A leucine on one of the target's helices sat among residues from all three binding loops of the starting nanobody. The target was a DUF3310 domain-containing protein from Sutterella, possibly just one domain of it. The structures and binding effects described here were computed by a prediction model, so they are plausible guesses rather than measurements.

Target sequence: MTEENDLVNHPAHYEKCRVAFEVVDLTERLPHSLGSAVEYILRAPYKGTERLDLQKAVWWLKRFRDVGLRQILKADEYTLAPTAKVVMSAFCLTNNTLNLLVARDNGVLYVSIGTLNRTIEKLEKRIAEIEKDD

Starting nanobody: QVQLVESGGGSVQAGGSLRLSCAASGVTSRINVMGWFRQAPGKQREFVAAINLGDGITYYADSVKGRFTITRDNAKNTMYLQMDSLKPEDTAVYYCNAIVIRTVLRLSSYWGQGTQVTVSS

Numbering runs sequentially along each chain, with no antibody scheme. That leucine, the target's Leu93, was surrounded by the binder's Val33, Phe47, Ala50, Tyr59 and Ile99. Nearby, the binder's CDR3 and adjoining framework ran alongside a target strand, forming backbone hydrogen bonds with Cys17, Val19, Phe21 and Val23. Each candidate was made from, and compared with, the best design so far, called the parent.

## Candidate 1: position 108

With p.Ser108Trp in CDR3, predicted affinity rose. The serine had hydrogen-bonded to the target's Arg18, whereas tryptophan lay against both Arg18 and Ala20. A broad ring can cover an arginine's long side chain and a neighboring methyl group, which probably outweighed the lost bond. This became the parent.

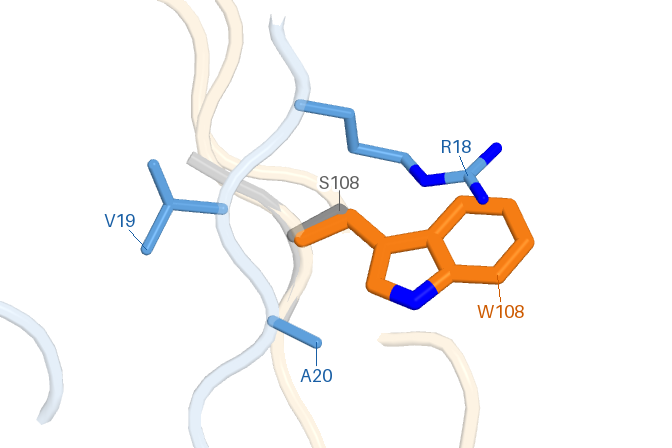
The edit p.Ser108Trp beside target Arg18, Val19 and Ala20, with the old side chain gray, the new one orange and target residues blue. Here and below, any dashes link polar atoms that lie close in one sampled model; the text counts only contacts that most of the models share.

## Candidate 2: positions 50 and 110

Together, p.Ala50Val and p.Tyr110Trp were expected to hurt badly, and the model could not place the binder reliably. In the parent, Ala50 in CDR2 touched the target's Leu93, and Tyr110 in CDR3 rested on its Arg18. Both replacements added bulk, but either could have been responsible.

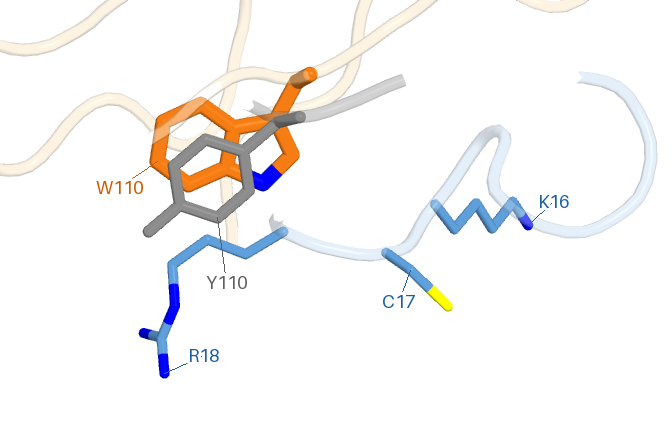
The edit p.Tyr110Trp with target Lys16, Cys17 and Arg18.

## Candidate 3: position 101

Predicted affinity fell sharply with p.Ile101Thr, leaving the binding mode uncertain. This CDR3 isoleucine had leaned on the target's Thr94. Threonine keeps the branched shape but is shorter and polar, so the contact may depend on hydrophobic bulk.

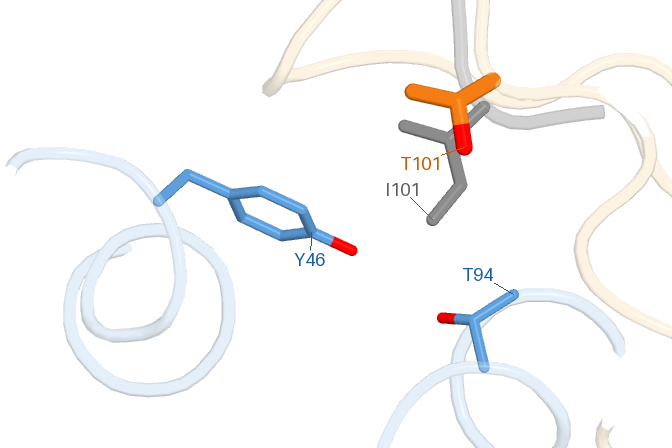
The edit p.Ile101Thr, laid onto the parent's pose, with target Tyr46 and Thr94.

## Candidate 4: position 107

The p.Leu107Phe candidate was predicted to bind far worse and had no dependable docked structure. Leu107 in CDR3 had bonded through its backbone to the target's Phe21 while its side chain nestled among Ala90, Phe91 and Thr94. Phenylalanine is also hydrophobic, but its rigid ring may not have fitted that space.

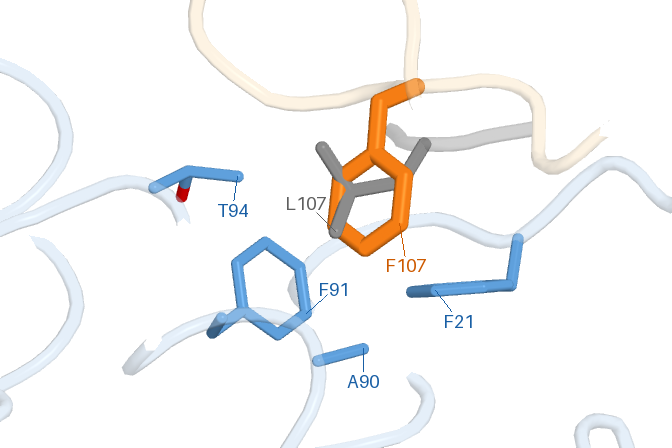
The edit p.Leu107Phe amid target Phe21, Ala90, Phe91 and Thr94.

## Candidate 5: position 52

In CDR2, p.Asn52Val was computed to be highly unfavorable, and the complex became uncertain. Asn52 had hydrogen-bonded to the backbone of the target's Leu93. Valine's side chain cannot make such a bond, which plausibly cost the loop an anchor.

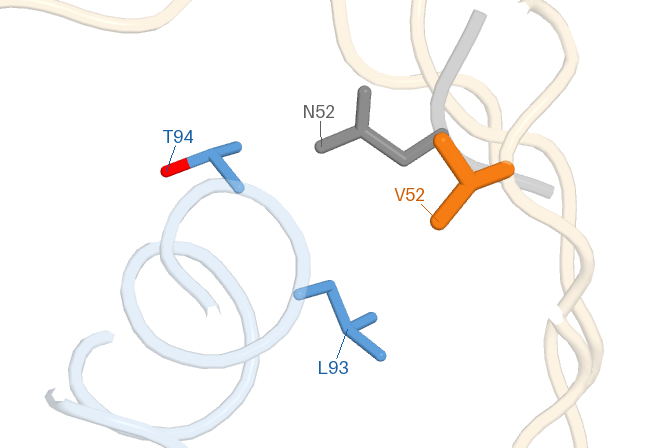
The edit p.Asn52Val near target Leu93 and Thr94.

## Candidate 6: positions 105 and 107

Combining p.Leu105His with p.Leu107Val made predicted affinity much lower, with no trustworthy placement. The binder's Leu105 had met the target's Val23 through both backbone and side chain, while Leu107 lay against Ala90, Phe91 and Thr94. Histidine added polarity and valine shortened the reach, though their effects could not be separated.

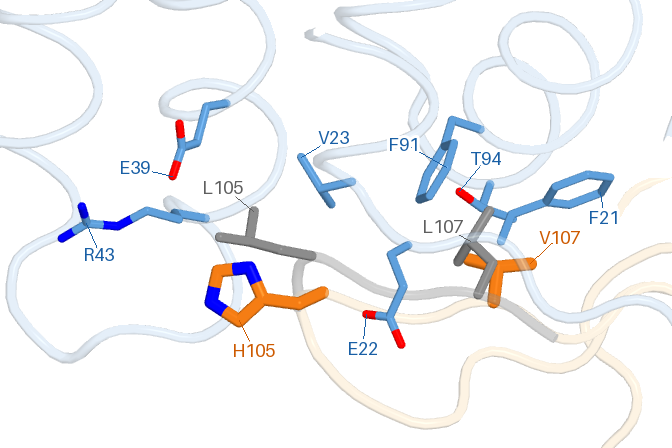
The edits p.Leu105His and p.Leu107Val with target Phe21, Glu22, Val23, Glu39, Arg43, Phe91 and Thr94.

## Candidate 7: position 107

The edit p.Leu107Met was predicted to weaken binding. Methionine kept leucine's contacts and added side-chain contact with the target's Phe21, but the binder's Ile99 lost touch with target Leu93. A flexible chain seemed easier to accommodate than a ring, yet it may have seated CDR3 less well than leucine did.

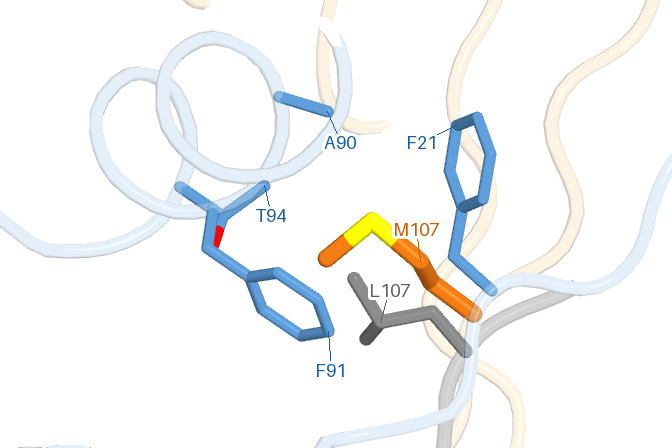
The edit p.Leu107Met among target Phe21, Ala90, Phe91 and Thr94.

## Candidate 8: position 99

Predicted affinity dropped steeply with p.Ile99Gly, and the binder's position was left in doubt. Ile99 in CDR3 had covered the target's Ala90 and Leu93. Glycine has no side chain, so it probably left a gap there and may also have loosened the loop.

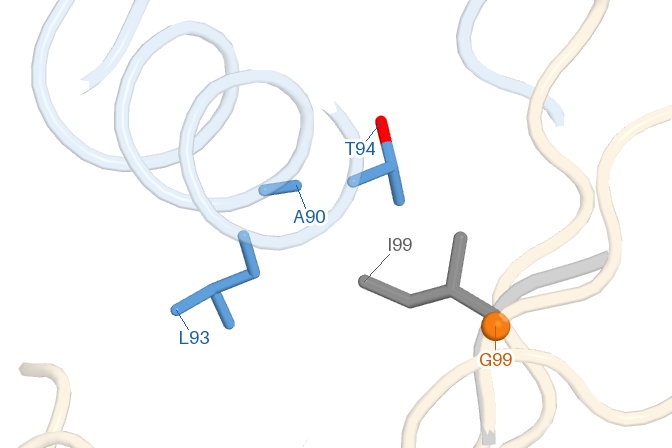
The edit p.Ile99Gly facing target Ala90, Leu93 and Thr94.

## Candidate 9: positions 106 and 108

The pair p.Arg106Thr and p.Trp108Ser was expected to hurt. Threonine still touched the target's Glu22 but lacked arginine's salt bridge to it. Serine regained its hydrogen bond to target Arg18 and gave up Ala20, while the binder's Arg102 came near the similarly positive Arg18. Undoing the earlier tryptophan edit could explain the decline, so the salt bridge's value stayed unclear.

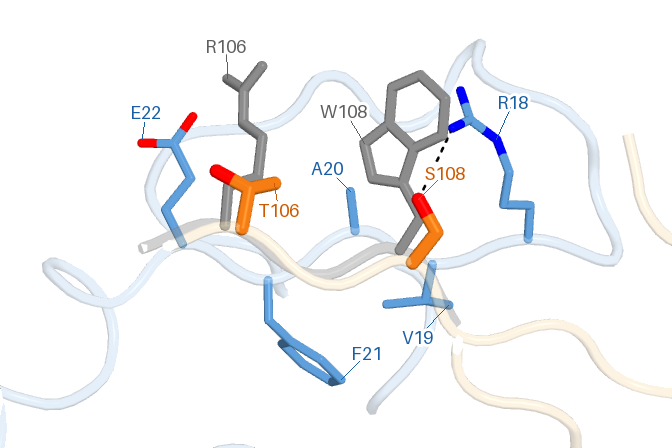
The edits p.Arg106Thr and p.Trp108Ser along target Arg18, Val19, Ala20, Phe21 and Glu22.

## Candidate 10: positions 107 and 109

With p.Leu107Val and p.Ser109Thr, the nanobody was predicted to bind much worse and could not be docked with confidence. Both parent residues had made backbone bonds to the target strand, and Ser109 also touched target Phe21. Val107 had now appeared in two poorly predicted candidates, making its short side chain a suspect, although it was never tried alone.

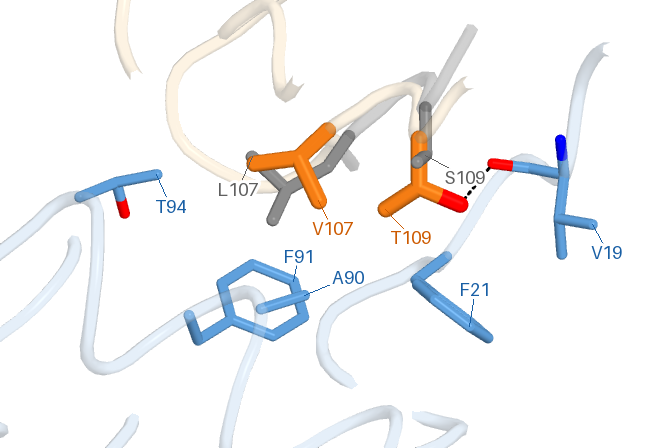
The edits p.Leu107Val and p.Ser109Thr with target Val19, Phe21, Ala90, Phe91 and Thr94.

## Candidate 11: positions 33 and 104

Predicted affinity was essentially unchanged by p.Val33Thr with p.Val104Pro. In CDR1, threonine kept valine's contact with the target's Leu93 and added a hydrogen bond to its backbone, but lost Thr94. In CDR3, proline rested on target Tyr46 as valine had. Elsewhere, the binder's Leu105 reached target Leu42, and its Asp62 approached the target's equally negative Asp105. Gains and losses may have canceled, and the parent stayed.

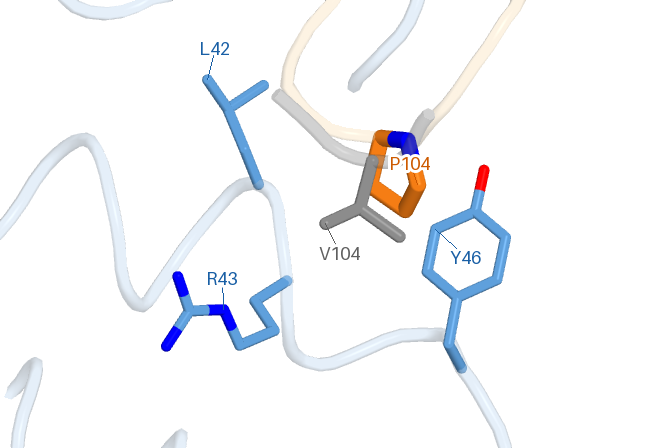
The edit p.Val104Pro beside target Leu42, Arg43 and Tyr46.

## Candidate 12: positions 57 and 110

The combination of p.Ile57Arg and p.Tyr110Asn was computed to be unfavorable. Ile57 in CDR2 had only grazed the target's Asn96, and arginine formed a hydrogen bond to it. Asn110 still touched target Arg18, but without tyrosine's aromatic face. Losing that ring may have outweighed the new bond, or the arginine may itself have been costly.

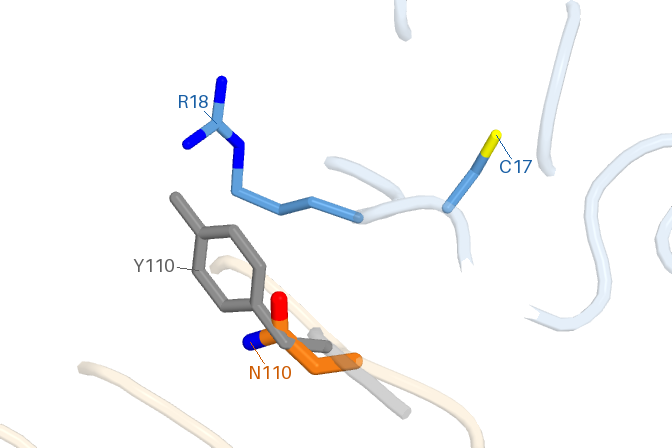
The edit p.Tyr110Asn next to target Cys17 and Arg18.

## Candidate 13: positions 52 and 110

Predicted affinity was far lower with p.Asn52Tyr and p.Tyr110Leu, and no reliable complex emerged. The edits replaced the small amide that bonded to the backbone of target Leu93 and the ring that rested on target Arg18. The result fitted a need for asparagine at 52, but the second edit prevented a firm attribution.

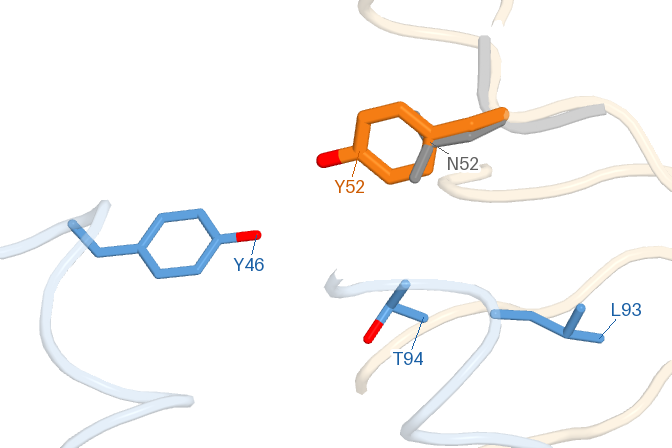
The edit p.Asn52Tyr, laid onto the parent's pose, with target Tyr46, Leu93 and Thr94.

## Candidate 14: positions 104 and 106

The candidate carrying p.Val104Pro and p.Arg106Lys was predicted to bind better. Proline kept the contact with the target's Tyr46, and lysine preserved the salt bridge to its Glu22. The binder's Leu105 again reached target Leu42, as in the other candidate with Pro104. Proline restricts the backbone and may have shaped the loop usefully, but neither edit was isolated. Both entered the parent.

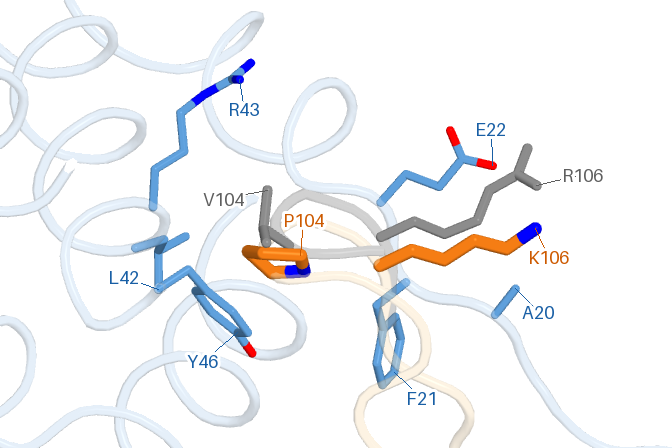
The edits p.Val104Pro and p.Arg106Lys with target Ala20, Phe21, Glu22, Leu42, Arg43 and Tyr46.

## Candidate 15: position 57

On its own, p.Ile57Tyr lowered predicted affinity. Tyrosine merely brushed the target's Asn96, just as isoleucine had, so the contacts did not explain the decline.

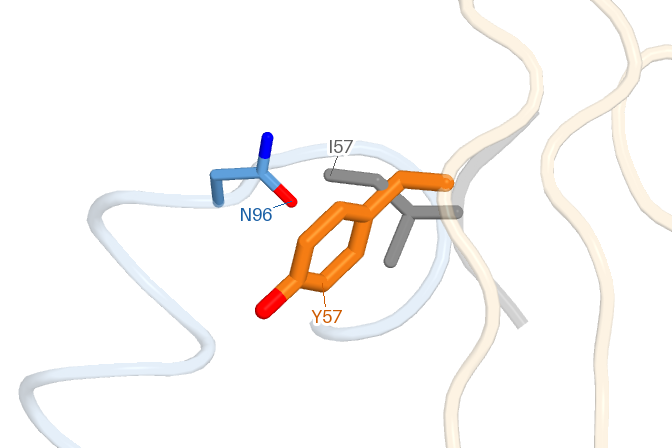
The edit p.Ile57Tyr near target Asn96.

## Candidate 16: position 109

The edit p.Ser109Ala was expected to help. Alanine retained the backbone bond to the target's Val19 and the contact with its Phe21. The binder's framework also gained contacts, Phe37 with target Ser89 and Trp111 with target Val86. Removing a hydroxyl beside an aromatic ring may have let the surfaces settle closer. The edit was carried forward.

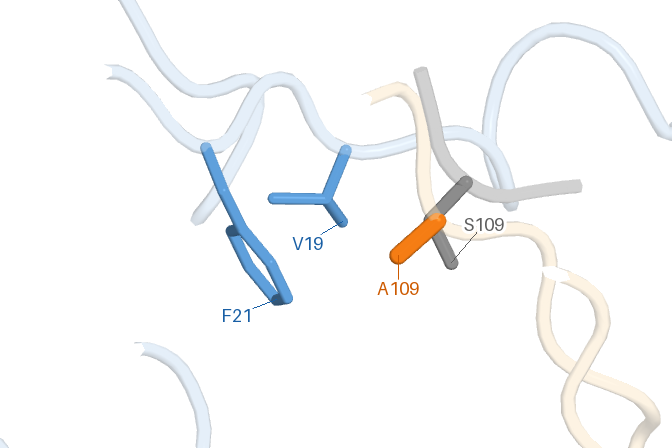
The edit p.Ser109Ala against target Val19 and Phe21.

## Candidate 17: positions 33 and 108

Predicted affinity fell a long way with p.Val33Ala and p.Trp108Leu. The smaller residues kept their partners, Ala33 touching target Leu93 and Leu108 touching target Arg18 and Ala20. However, the binder's Phe47 lost Leu93, and its Ile99 lost both Ala90 and Leu93. The hydrophobic cluster appeared to have loosened, through either edit or both.

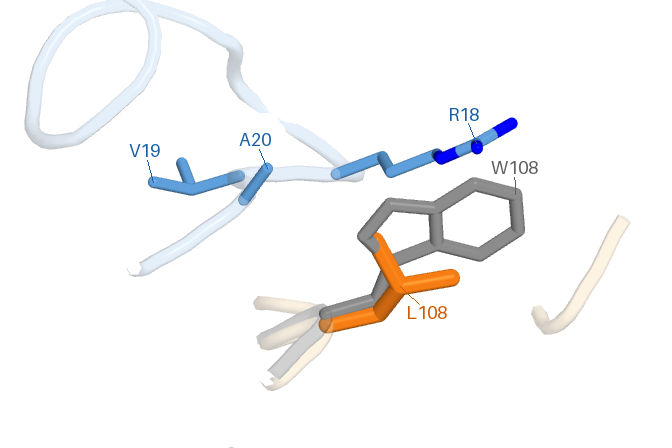
The edit p.Trp108Leu over target Arg18, Val19 and Ala20.

## Candidate 18: positions 59 and 99

With p.Tyr59Asn and p.Ile99Leu, predicted affinity was higher. Tyr59 in CDR2 had touched the target's Leu93 and Asn99 and hydrogen-bonded to Asn96. Asparagine kept the Leu93 contact and bonded to Asn99 instead. The binder's Leu99 covered target Ala90 and Leu93, like isoleucine before it. The new polar pairing or the differently branched side chain could have supplied the gain, and both were kept.

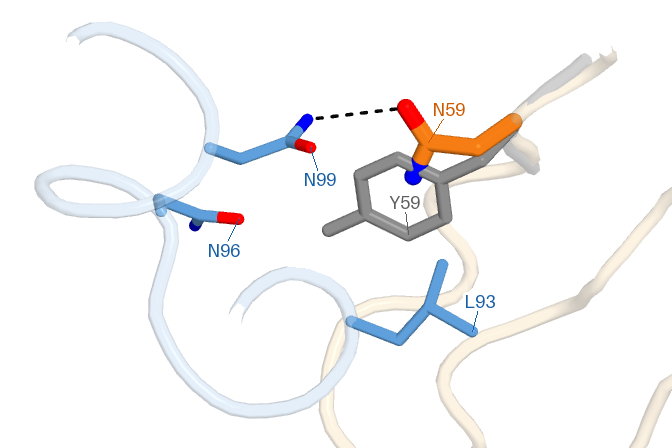
The edit p.Tyr59Asn with target Leu93, Asn96 and Asn99.

## The resulting design

The best design overall was candidate 18, carrying p.Tyr59Asn, p.Ile99Leu, p.Val104Pro, p.Arg106Lys, p.Ser108Trp and p.Ser109Ala. It was predicted to bind far better than the start, with a confidently modelled interface.

Final nanobody: QVQLVESGGGSVQAGGSLRLSCAASGVTSRINVMGWFRQAPGKQREFVAAINLGDGITNYADSVKGRFTITRDNAKNTMYLQMDSLKPEDTAVYYCNALVIRTPLKLWAYWGQGTQVTVSS

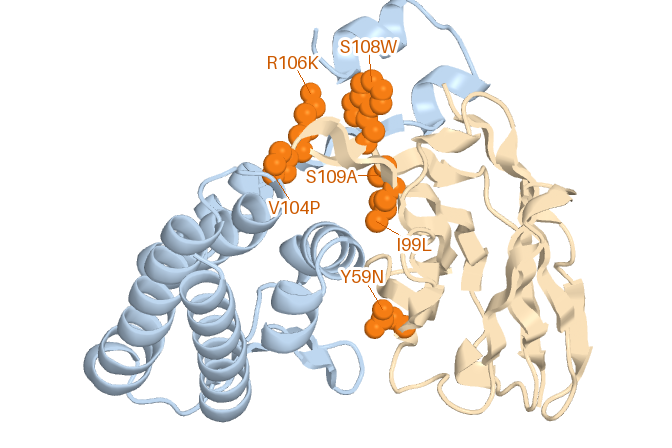
The whole final complex, with the target pale blue, the binder pale orange and side chains that differ from the start as orange spheres.

## What this target wants

The predictions favored a binder that enclosed the target's Leu93 while pairing its backbone with the stretch from Cys17 to Val23. On the helical side, that meant leucine or isoleucine at binder position 99, isoleucine at 101 against target Thr94, and asparagine at 52 to bond with the backbone of Leu93. Binder position 107 preferred leucine over every alternative tried, presumably for its fit among target Ala90, Phe91 and Thr94.

Along the strand, the predictions favored tryptophan at binder position 108, over target Arg18 and Ala20, and alanine at 109, against target Phe21. Pro104, Lys106 and Asn59 in the binder had support only in combinations, and its Tyr110 was never replaced alone.

The changes to avoid, on these predictions, were stripping hydrophobic bulk from binder positions 99 or 101, removing the amide at 52, reshaping Leu107, and putting tyrosine at 57. An extra hydrogen bond did not by itself signal higher predicted affinity, and well-fitted nonpolar contact appeared to be the better guide.